Engineer: The starting design is a nanobody against an ADF-H domain-containing protein from Blastocladiales.

Target: MSATISPDVLPLLKKFRFRREKNVAALILKIDVQNLTIEHDTTLDDATLEDISDELPDSAPRYVLLSYVLELNDGRVTYPLVLMFYSPEAARPDWKMIYSASIATVADAAGTRGKMLELRDAEDLTDEWVRGELHGSH

Starting design: EVQLVESGGGLVQPGGSLRLSCVGSGRTSDIILMGWYRQAPGQEPEFLARILLLGEIFYADSVKGRFTISRDLAKSTVYLQMDYLKPEDTAVYYCNAFLRRSGKYAWGQGTQVTVSS

This is the structural model for those sequences.
Amino acid sequence: MSATISPDVLPLLKKFRFRREKNVAALILKIDVQNLTIEHDTTLDDATLEDISDELPDSAPRYVLLSYVLELNDGRVTYPLVLMFYSPEAARPDWKMIYSASIATVADAAGTRGKMLELRDAEDLTDEWVRGELHGSH
Amino acid sequence: EVQLVESGGGLVQPGGSLRLSCVGSGRTSDIILMGWYRQAPGQEPEFLARILLLGEIFYADSVKGRFTISRDLAKSTVYLQMDYLKPEDTAVYYCNAFLRRSGKYAWGQGTQVTVSS
Repeated sequence: MSATISPDVLPLLKKFRFRREKNVAALILKIDVQNLTIEHDTTLDDATLEDISDELPDSAPRYVLLSYVLELNDGRVTYPLVLMFYSPEAARPDWKMIYSASIATVADAAGTRGKMLELRDAEDLTDEWVRGELHGSH
Repeated sequence: EVQLVESGGGLVQPGGSLRLSCVGSGRTSDIILMGWYRQAPGQEPEFLARILLLGEIFYADSVKGRFTISRDLAKSTVYLQMDYLKPEDTAVYYCNAFLRRSGKYAWGQGTQVTVSS
């Protein structure tokens, strides 16, 4: 038995995965460490990375499912769905371990198979950083 | 792999006390947290108490003030001190641990607690 995804989160993940909007959006999830359940925190639609960064707490981890708008070097535009693990330095180490142990469960439910990004400071969530991570291996 | 073995269950009169123990063995460095659940016949399992690796403790409202979780890190052991026991506390009590590498629980076999005159 792994950490349980709350039943109200599953429809949100499905809706988010199959979004048709060509804008930046985020679905933010948290873990209730008492019950070890993965719960909805907030959803941002048509947002900037700064808007998303402003929703991240200083001292607690989060999962961020990011729908991003990425212009490639050849001019094509793609809309990658990216799972981020927000793991700030000030968060409790055991909470970070719980989130780290549960990330595969979240990735499977979200349908993300690719690169997972790790964000350690909310202020680092910038277009430059995201584009760099998506174009290169880290 | 982690194995958990509960002990300390038994028959006790209402108002009495019991102390449950849960000893972990195997790959115990994998444990992020340990906790206690109980299940009465025909009921869903009920969360009782949890202690995280760095010592944060949570209790269910139903047992707060009567039950106390504690641990001995050197022995990979968690305890549940149960005071002022009532007939409705009758259940099989399970210890569990949440494991870092798998993101899954390990469970003990359970120990019966019966509160009856």

How does it sit, numbering each chain sequentially rather than by an antibody scheme?

Analyst: All structures and binding outcomes here are computed by a model, not measured. The binder covers a target loop around Gln34, the neighbouring strand residue Leu36, and a helix beginning at Pro93. CDR1 rests Ile32 on target Met97 and Ile98, and Leu33 on Leu36 and Ile98. CDR2 spans loop and helix, its Glu56 forming a salt bridge with target Arg92 and a hydrogen bond to Trp95. Framework Phe47 meets target Gln34, while CDR3 reaches Leu36 and the target's N-terminus.

Engineer: Binder Arg50, in CDR2, hydrogen-bonds to the backbone of target Gln34 and lies against Leu36. Is the R50I design a stronger or weaker binder than the start?

Analyst: Far weaker, by prediction. No reliable binding position emerges. Isoleucine's side chain cannot donate that hydrogen bond, which probably helps anchor the target loop.

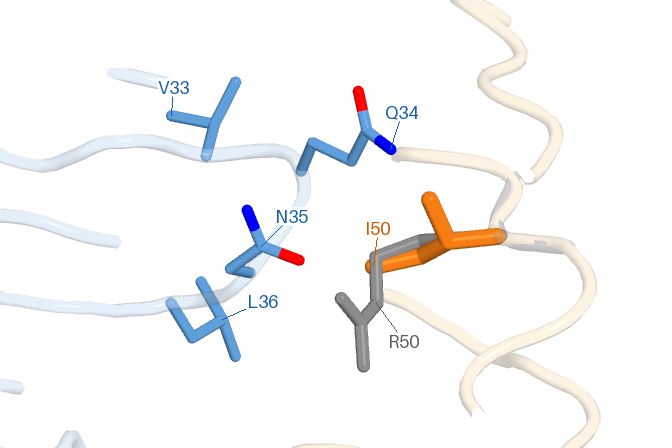
R50I overlaid on the earlier pose, with the old side chain gray, the new one orange, and target Val33, Gln34, Asn35 and Leu36 blue. In every panel, a dashed line is a polar contact in that particular model; only those that persist from model to model count as bonds in the text.

Engineer: Binder Gly103, in CDR3, only grazes target Met1, Ser2, Ala3 and Ala101. Does G103L bind more tightly or loosely than the running best?

Analyst: Much more loosely, as modelled, with no dependable placement. The glycine may sit where there is little room for a side chain.

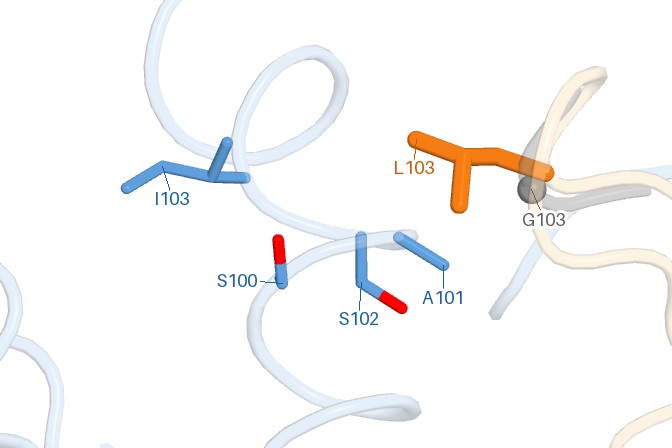
G103L overlaid on the earlier pose, near target Ser100, Ala101, Ser102 and Ile103.

Engineer: Binder Phe98, also in CDR3, rests on target Leu36. How would you categorise F98L?

Analyst: Strongly affinity-reducing in the prediction, and the complex becomes uncertain. Leucine is still hydrophobic, so the ring's size or flat shape seems to matter.

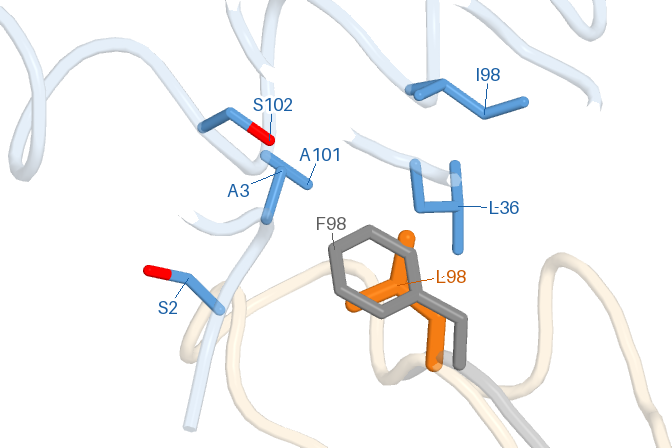
F98L among target Ser2, Ala3, Leu36, Ile98, Ala101 and Ser102.

Engineer: Binder Leu54, in CDR2, touches target Pro93 and Asp94, and its backbone hydrogen-bonds to Asp94. Does L54W reduce the binder's hold?

Analyst: Yes, the predicted hold is greatly reduced, and no convincing pose remains. Tryptophan may fit the start of the helix poorly, displacing that backbone bond.

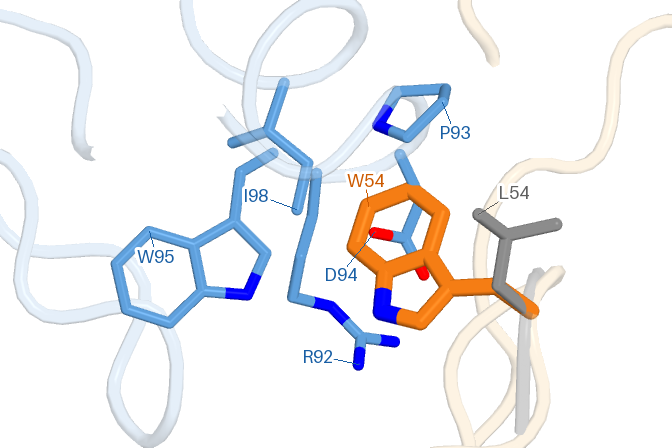
L54W overlaid on the earlier pose, beside target Arg92, Pro93, Asp94, Trp95 and Ile98.

Engineer: R50K keeps a positive charge where binder Arg50 meets target Gln34 and Leu36. Does it improve binding, or is it a liability?

Analyst: It's a severe predicted liability, leaving the placement unresolved. Charge alone appears insufficient: lysine lacks the reach and hydrogen-bonding geometry of arginine's flat guanidinium group.

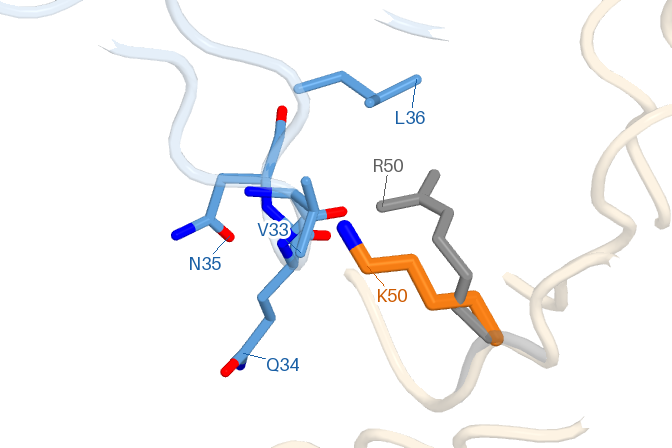
R50K overlaid on the earlier pose, beside target Val33 through Leu36.

Engineer: G103E puts an acid at binder Gly103, which skims the target's N-terminus and Ala101. What does that do to affinity?

Analyst: It lowers computed affinity sharply, with no trustworthy pose. A charged side chain fares like a hydrophobic one, suggesting a problem of space or backbone shape.

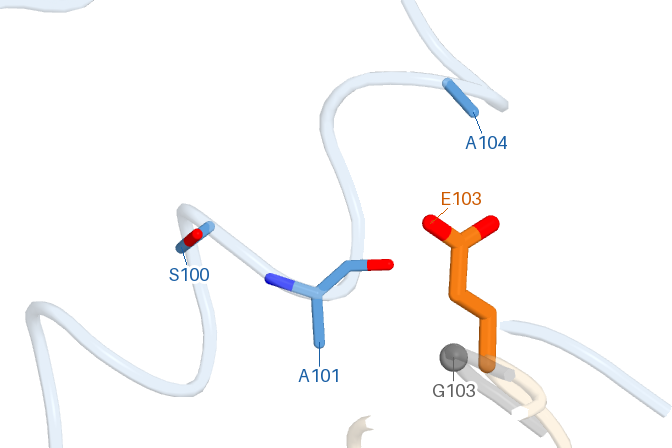
G103E overlaid on the earlier pose, near target Ser100, Ala101 and Ala104.

Engineer: Binder Leu52, in CDR2, sits against target Asp94 and Ile98. Is the L52Y design stronger or weaker than the running best?

Analyst: It is predicted to be much weaker, and its contacts cannot be assigned reliably. Tyrosine's longer, rigid side chain probably crowds the space between the target's helix and loop.

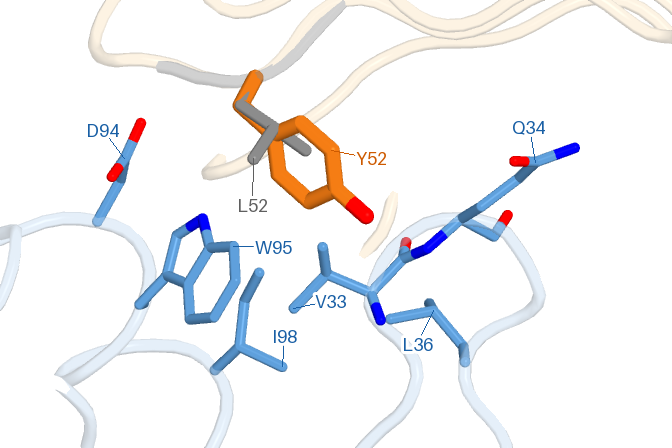
L52Y overlaid on the earlier pose, among target Val33, Gln34, Leu36, Asp94, Trp95 and Ile98.

Engineer: Binder Tyr105, in CDR3, lies against target Met1 and Leu36, with a backbone-to-backbone hydrogen bond to Met1. Is Y105L a tighter or looser binder?

Analyst: Tighter, as predicted, so Y105L is carried forward in the running best. Leu105 keeps the backbone bond and the Leu36 contact but stops packing against Met1, while binder Phe98 gains contact with target Ile98. The smaller side chain may let CDR3 settle closer to the helix.

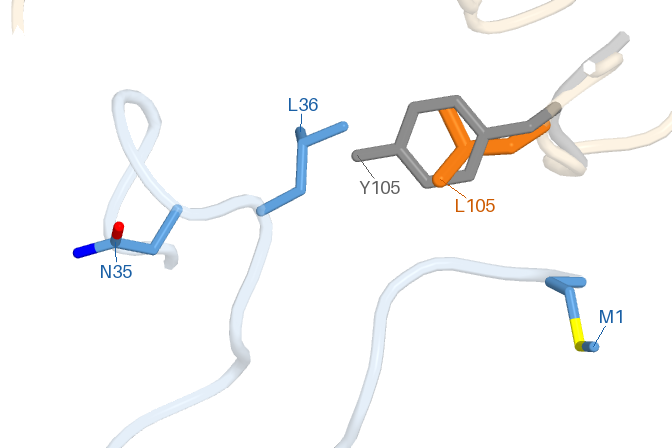
Y105L beside target Met1, Asn35 and Leu36.

Engineer: On that background, L54N replaces the binder leucine touching target Pro93 and Asp94. Which category does it fall in?

Analyst: Affinity-reducing, by a large computed margin, with no well-defined complex. Asparagine is close to leucine in size but polar. Together with tryptophan, it suggests this spot needs both moderate size and hydrophobicity.

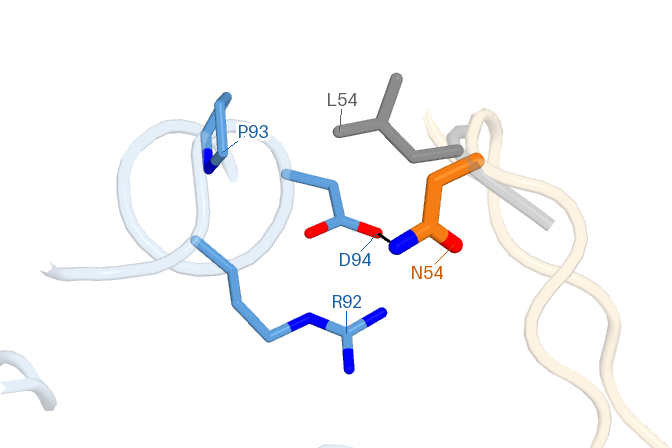
L54N beside target Arg92, Pro93 and Asp94.

Engineer: Binder Lys104, in CDR3, leans on target Met1 and Ser2. Does K104T loosen the hold?

Analyst: No, the modelled hold is about the same, and the running best keeps lysine. Threonine touches the same residues, so the charge seems dispensable.

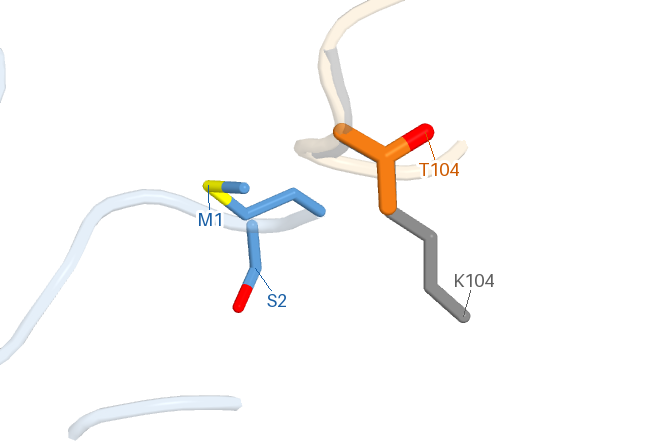
K104T beside target Met1 and Ser2.

Engineer: R50Y puts a ring where binder Arg50 bonds to target Gln34's backbone and touches Leu36. Improvement or liability?

Analyst: A major liability in the prediction, with no credible pose. Tyrosine can donate a hydrogen bond, but its rigid ring probably cannot put the donor where arginine does.

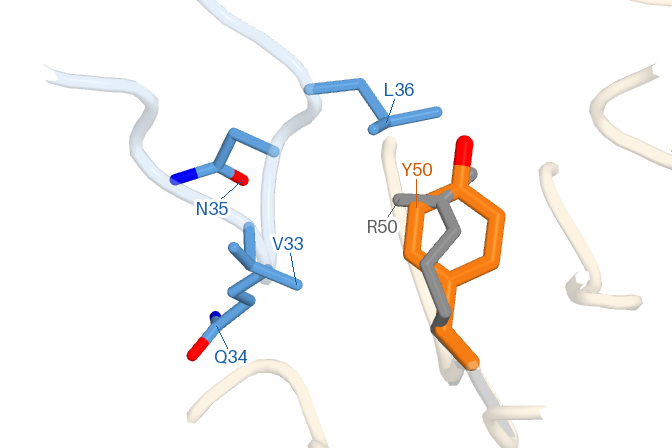
R50Y overlaid on the earlier pose, beside target Val33 through Leu36.

Engineer: Binder Phe58, in CDR2, covers target Val33 and Gln34. What does F58Q do to affinity?

Analyst: It lowers expected affinity greatly, and the binder's position becomes uncertain. Flexible, polar glutamine is probably a poor substitute for a broad aromatic face against this loop.

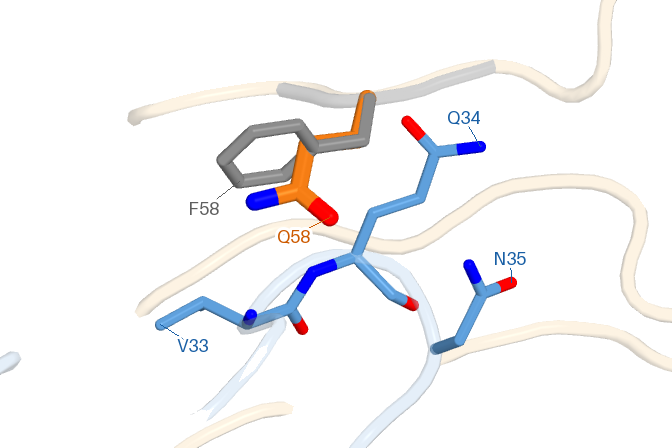
F58Q overlaid on the earlier pose, beside target Val33, Gln34 and Asn35.

Engineer: G103K adds a positive charge at binder Gly103, which brushes target Ala101 and the N-terminus. Stronger or weaker than the running best?

Analyst: Far weaker, as computed, without a reliable pose. Lysine fares like glutamate, so the sign of the charge is unlikely to be the issue.

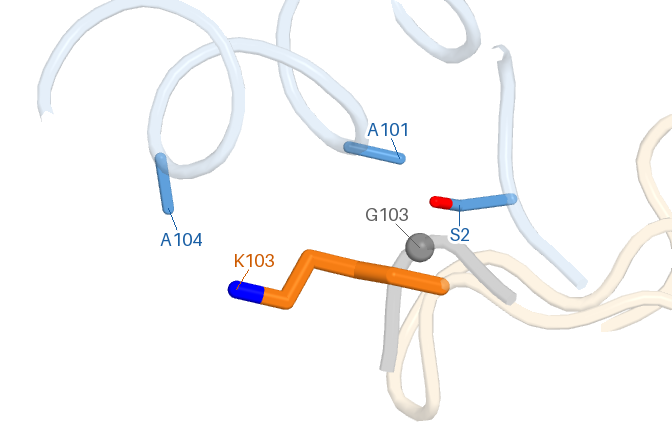
G103K near target Ser2, Ala101 and Ala104.

Engineer: G103V puts a shorter, branched side chain at that same lightly touching glycine. Tighter or looser?

Analyst: Much looser in the prediction, though here a pose does emerge. Val103 makes a backbone-to-backbone hydrogen bond with target Ser2, and binder Phe98 also meets Ser2. Binder Leu105 gains target Met1 but loses Leu36. CDR3 seems to shift toward the N-terminus to accommodate valine, giving up more useful packing.

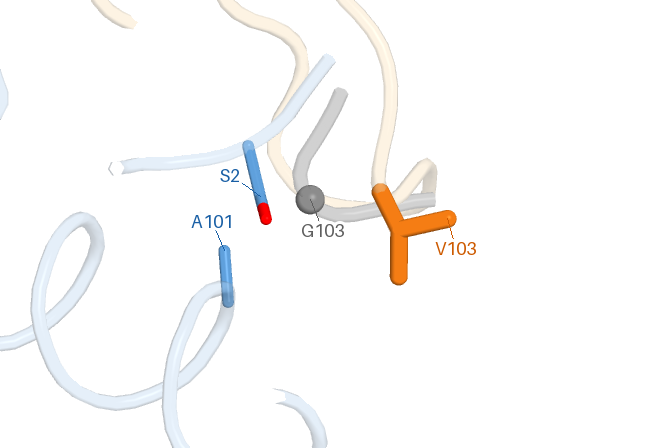
G103V near target Ser2 and Ala101.

Engineer: K104I makes binder Lys104, which contacts target Met1 and Ser2, hydrophobic. How would you categorise it?

Analyst: Affinity-neutral by prediction, so lysine stays. Isoleucine still lies against Met1, though no longer against Ser2. As with threonine, the side chain's identity appears to matter little.

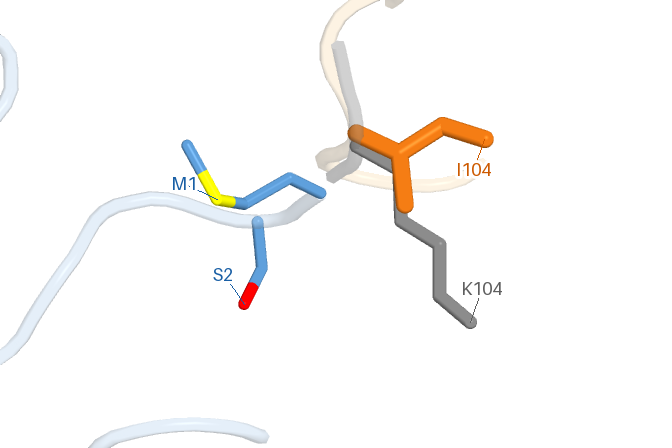
K104I beside target Met1 and Ser2.

Engineer: Binder Arg100, in CDR3, makes only glancing contact with target Ala101. Does R100N reduce the hold?

Analyst: No, the predicted hold is essentially unaffected, and the edit is not kept. Asparagine merely brushes target Met97 and Ala101, so neither it nor arginine seems to contribute much.

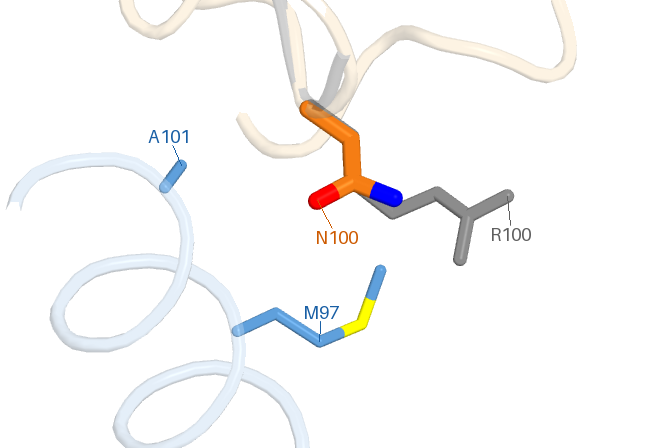
R100N near target Met97 and Ala101.

Engineer: G103P constrains the backbone at binder Gly103, just within reach of the target's N-terminus and Ala101. Does it improve binding, or is it a liability?

Analyst: It's a large predicted liability, with no settled placement. Proline adds bulk and removes flexibility. Along with the other replacements, it suggests the loop depends on glycine's smallness, its backbone freedom, or both.

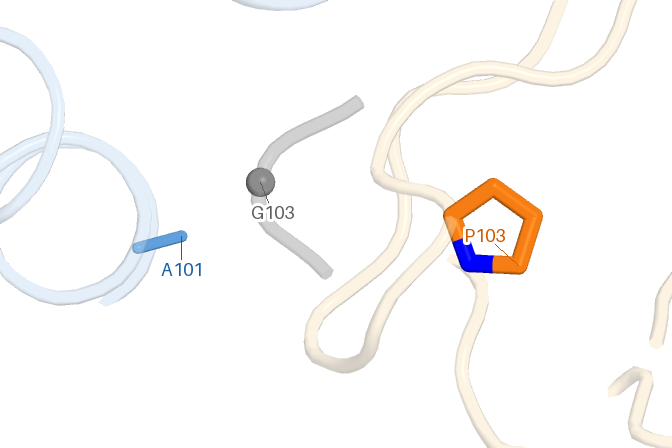
G103P overlaid on the earlier pose, near target Ala101.

Engineer: R100Y puts an aromatic ring where binder Arg100 grazes target Ala101. What does it do to affinity?

Analyst: It raises predicted affinity, and this design becomes the running best. Tyr100 lies against target Met97 and Ala101 and hydrogen-bonds to target Ser100. Tyrosine probably suits this helix face because its ring covers nonpolar surface while its hydroxyl offers a polar partner.

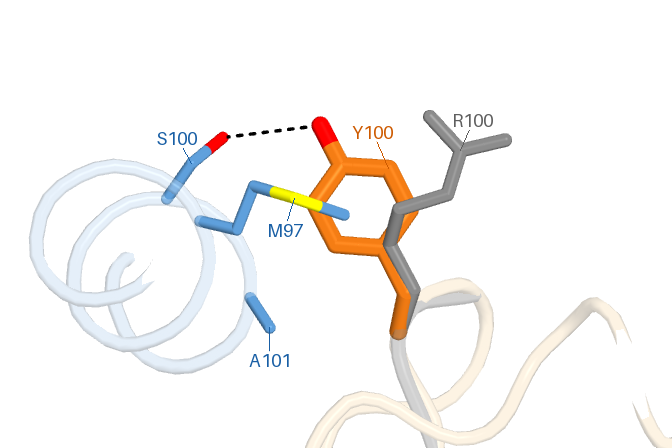
R100Y beside target Met97, Ser100 and Ala101.

Engineer: Which design is best overall?

Analyst: The one carrying Y105L and R100Y, which is predicted to bind far better than the start, with a confidently modelled interface. Binder Phe98 now touches target Ile98 and Ala101 as well as Leu36, and binder Leu52 also reaches target Val33.

Final design: EVQLVESGGGLVQPGGSLRLSCVGSGRTSDIILMGWYRQAPGQEPEFLARILLLGEIFYADSVKGRFTISRDLAKSTVYLQMDYLKPEDTAVYYCNAFLYRSGKLAWGQGTQVTVSS

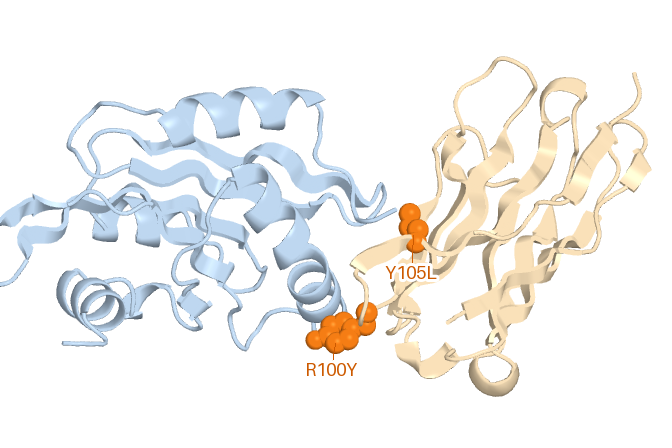
The whole final complex, with the target pale blue, the binder pale orange, and the side chains changed by Y105L and R100Y as orange spheres.

Engineer: What does this target want from a binder?

Analyst: At the target's Val33 to Leu36 stretch, the predictions favor binder Arg50 for its hydrogen bond to the backbone, with aromatic Phe58 and Phe98 alongside. Against the helix they favor medium-sized hydrophobic side chains, Leu52 and Leu54. Binder Ile32, Leu33, Phe47 and Glu56 also sit in the interface, though no edit tests their importance.

In CDR3, they favor leucine at 105, keeping contact with target Leu36 and the backbone bond to Met1, and tyrosine at 100, combining packing with a hydrogen bond on the helix. Binder position 104 accepts lysine, threonine or isoleucine about equally.

They argue against replacing binder Arg50, even with lysine, putting large rings at 52 or 54, making 54 or 58 polar, or shrinking Phe98. They also favor leaving Gly103 alone: although it hardly contacts the target, every replacement tried sharply lowers predicted binding.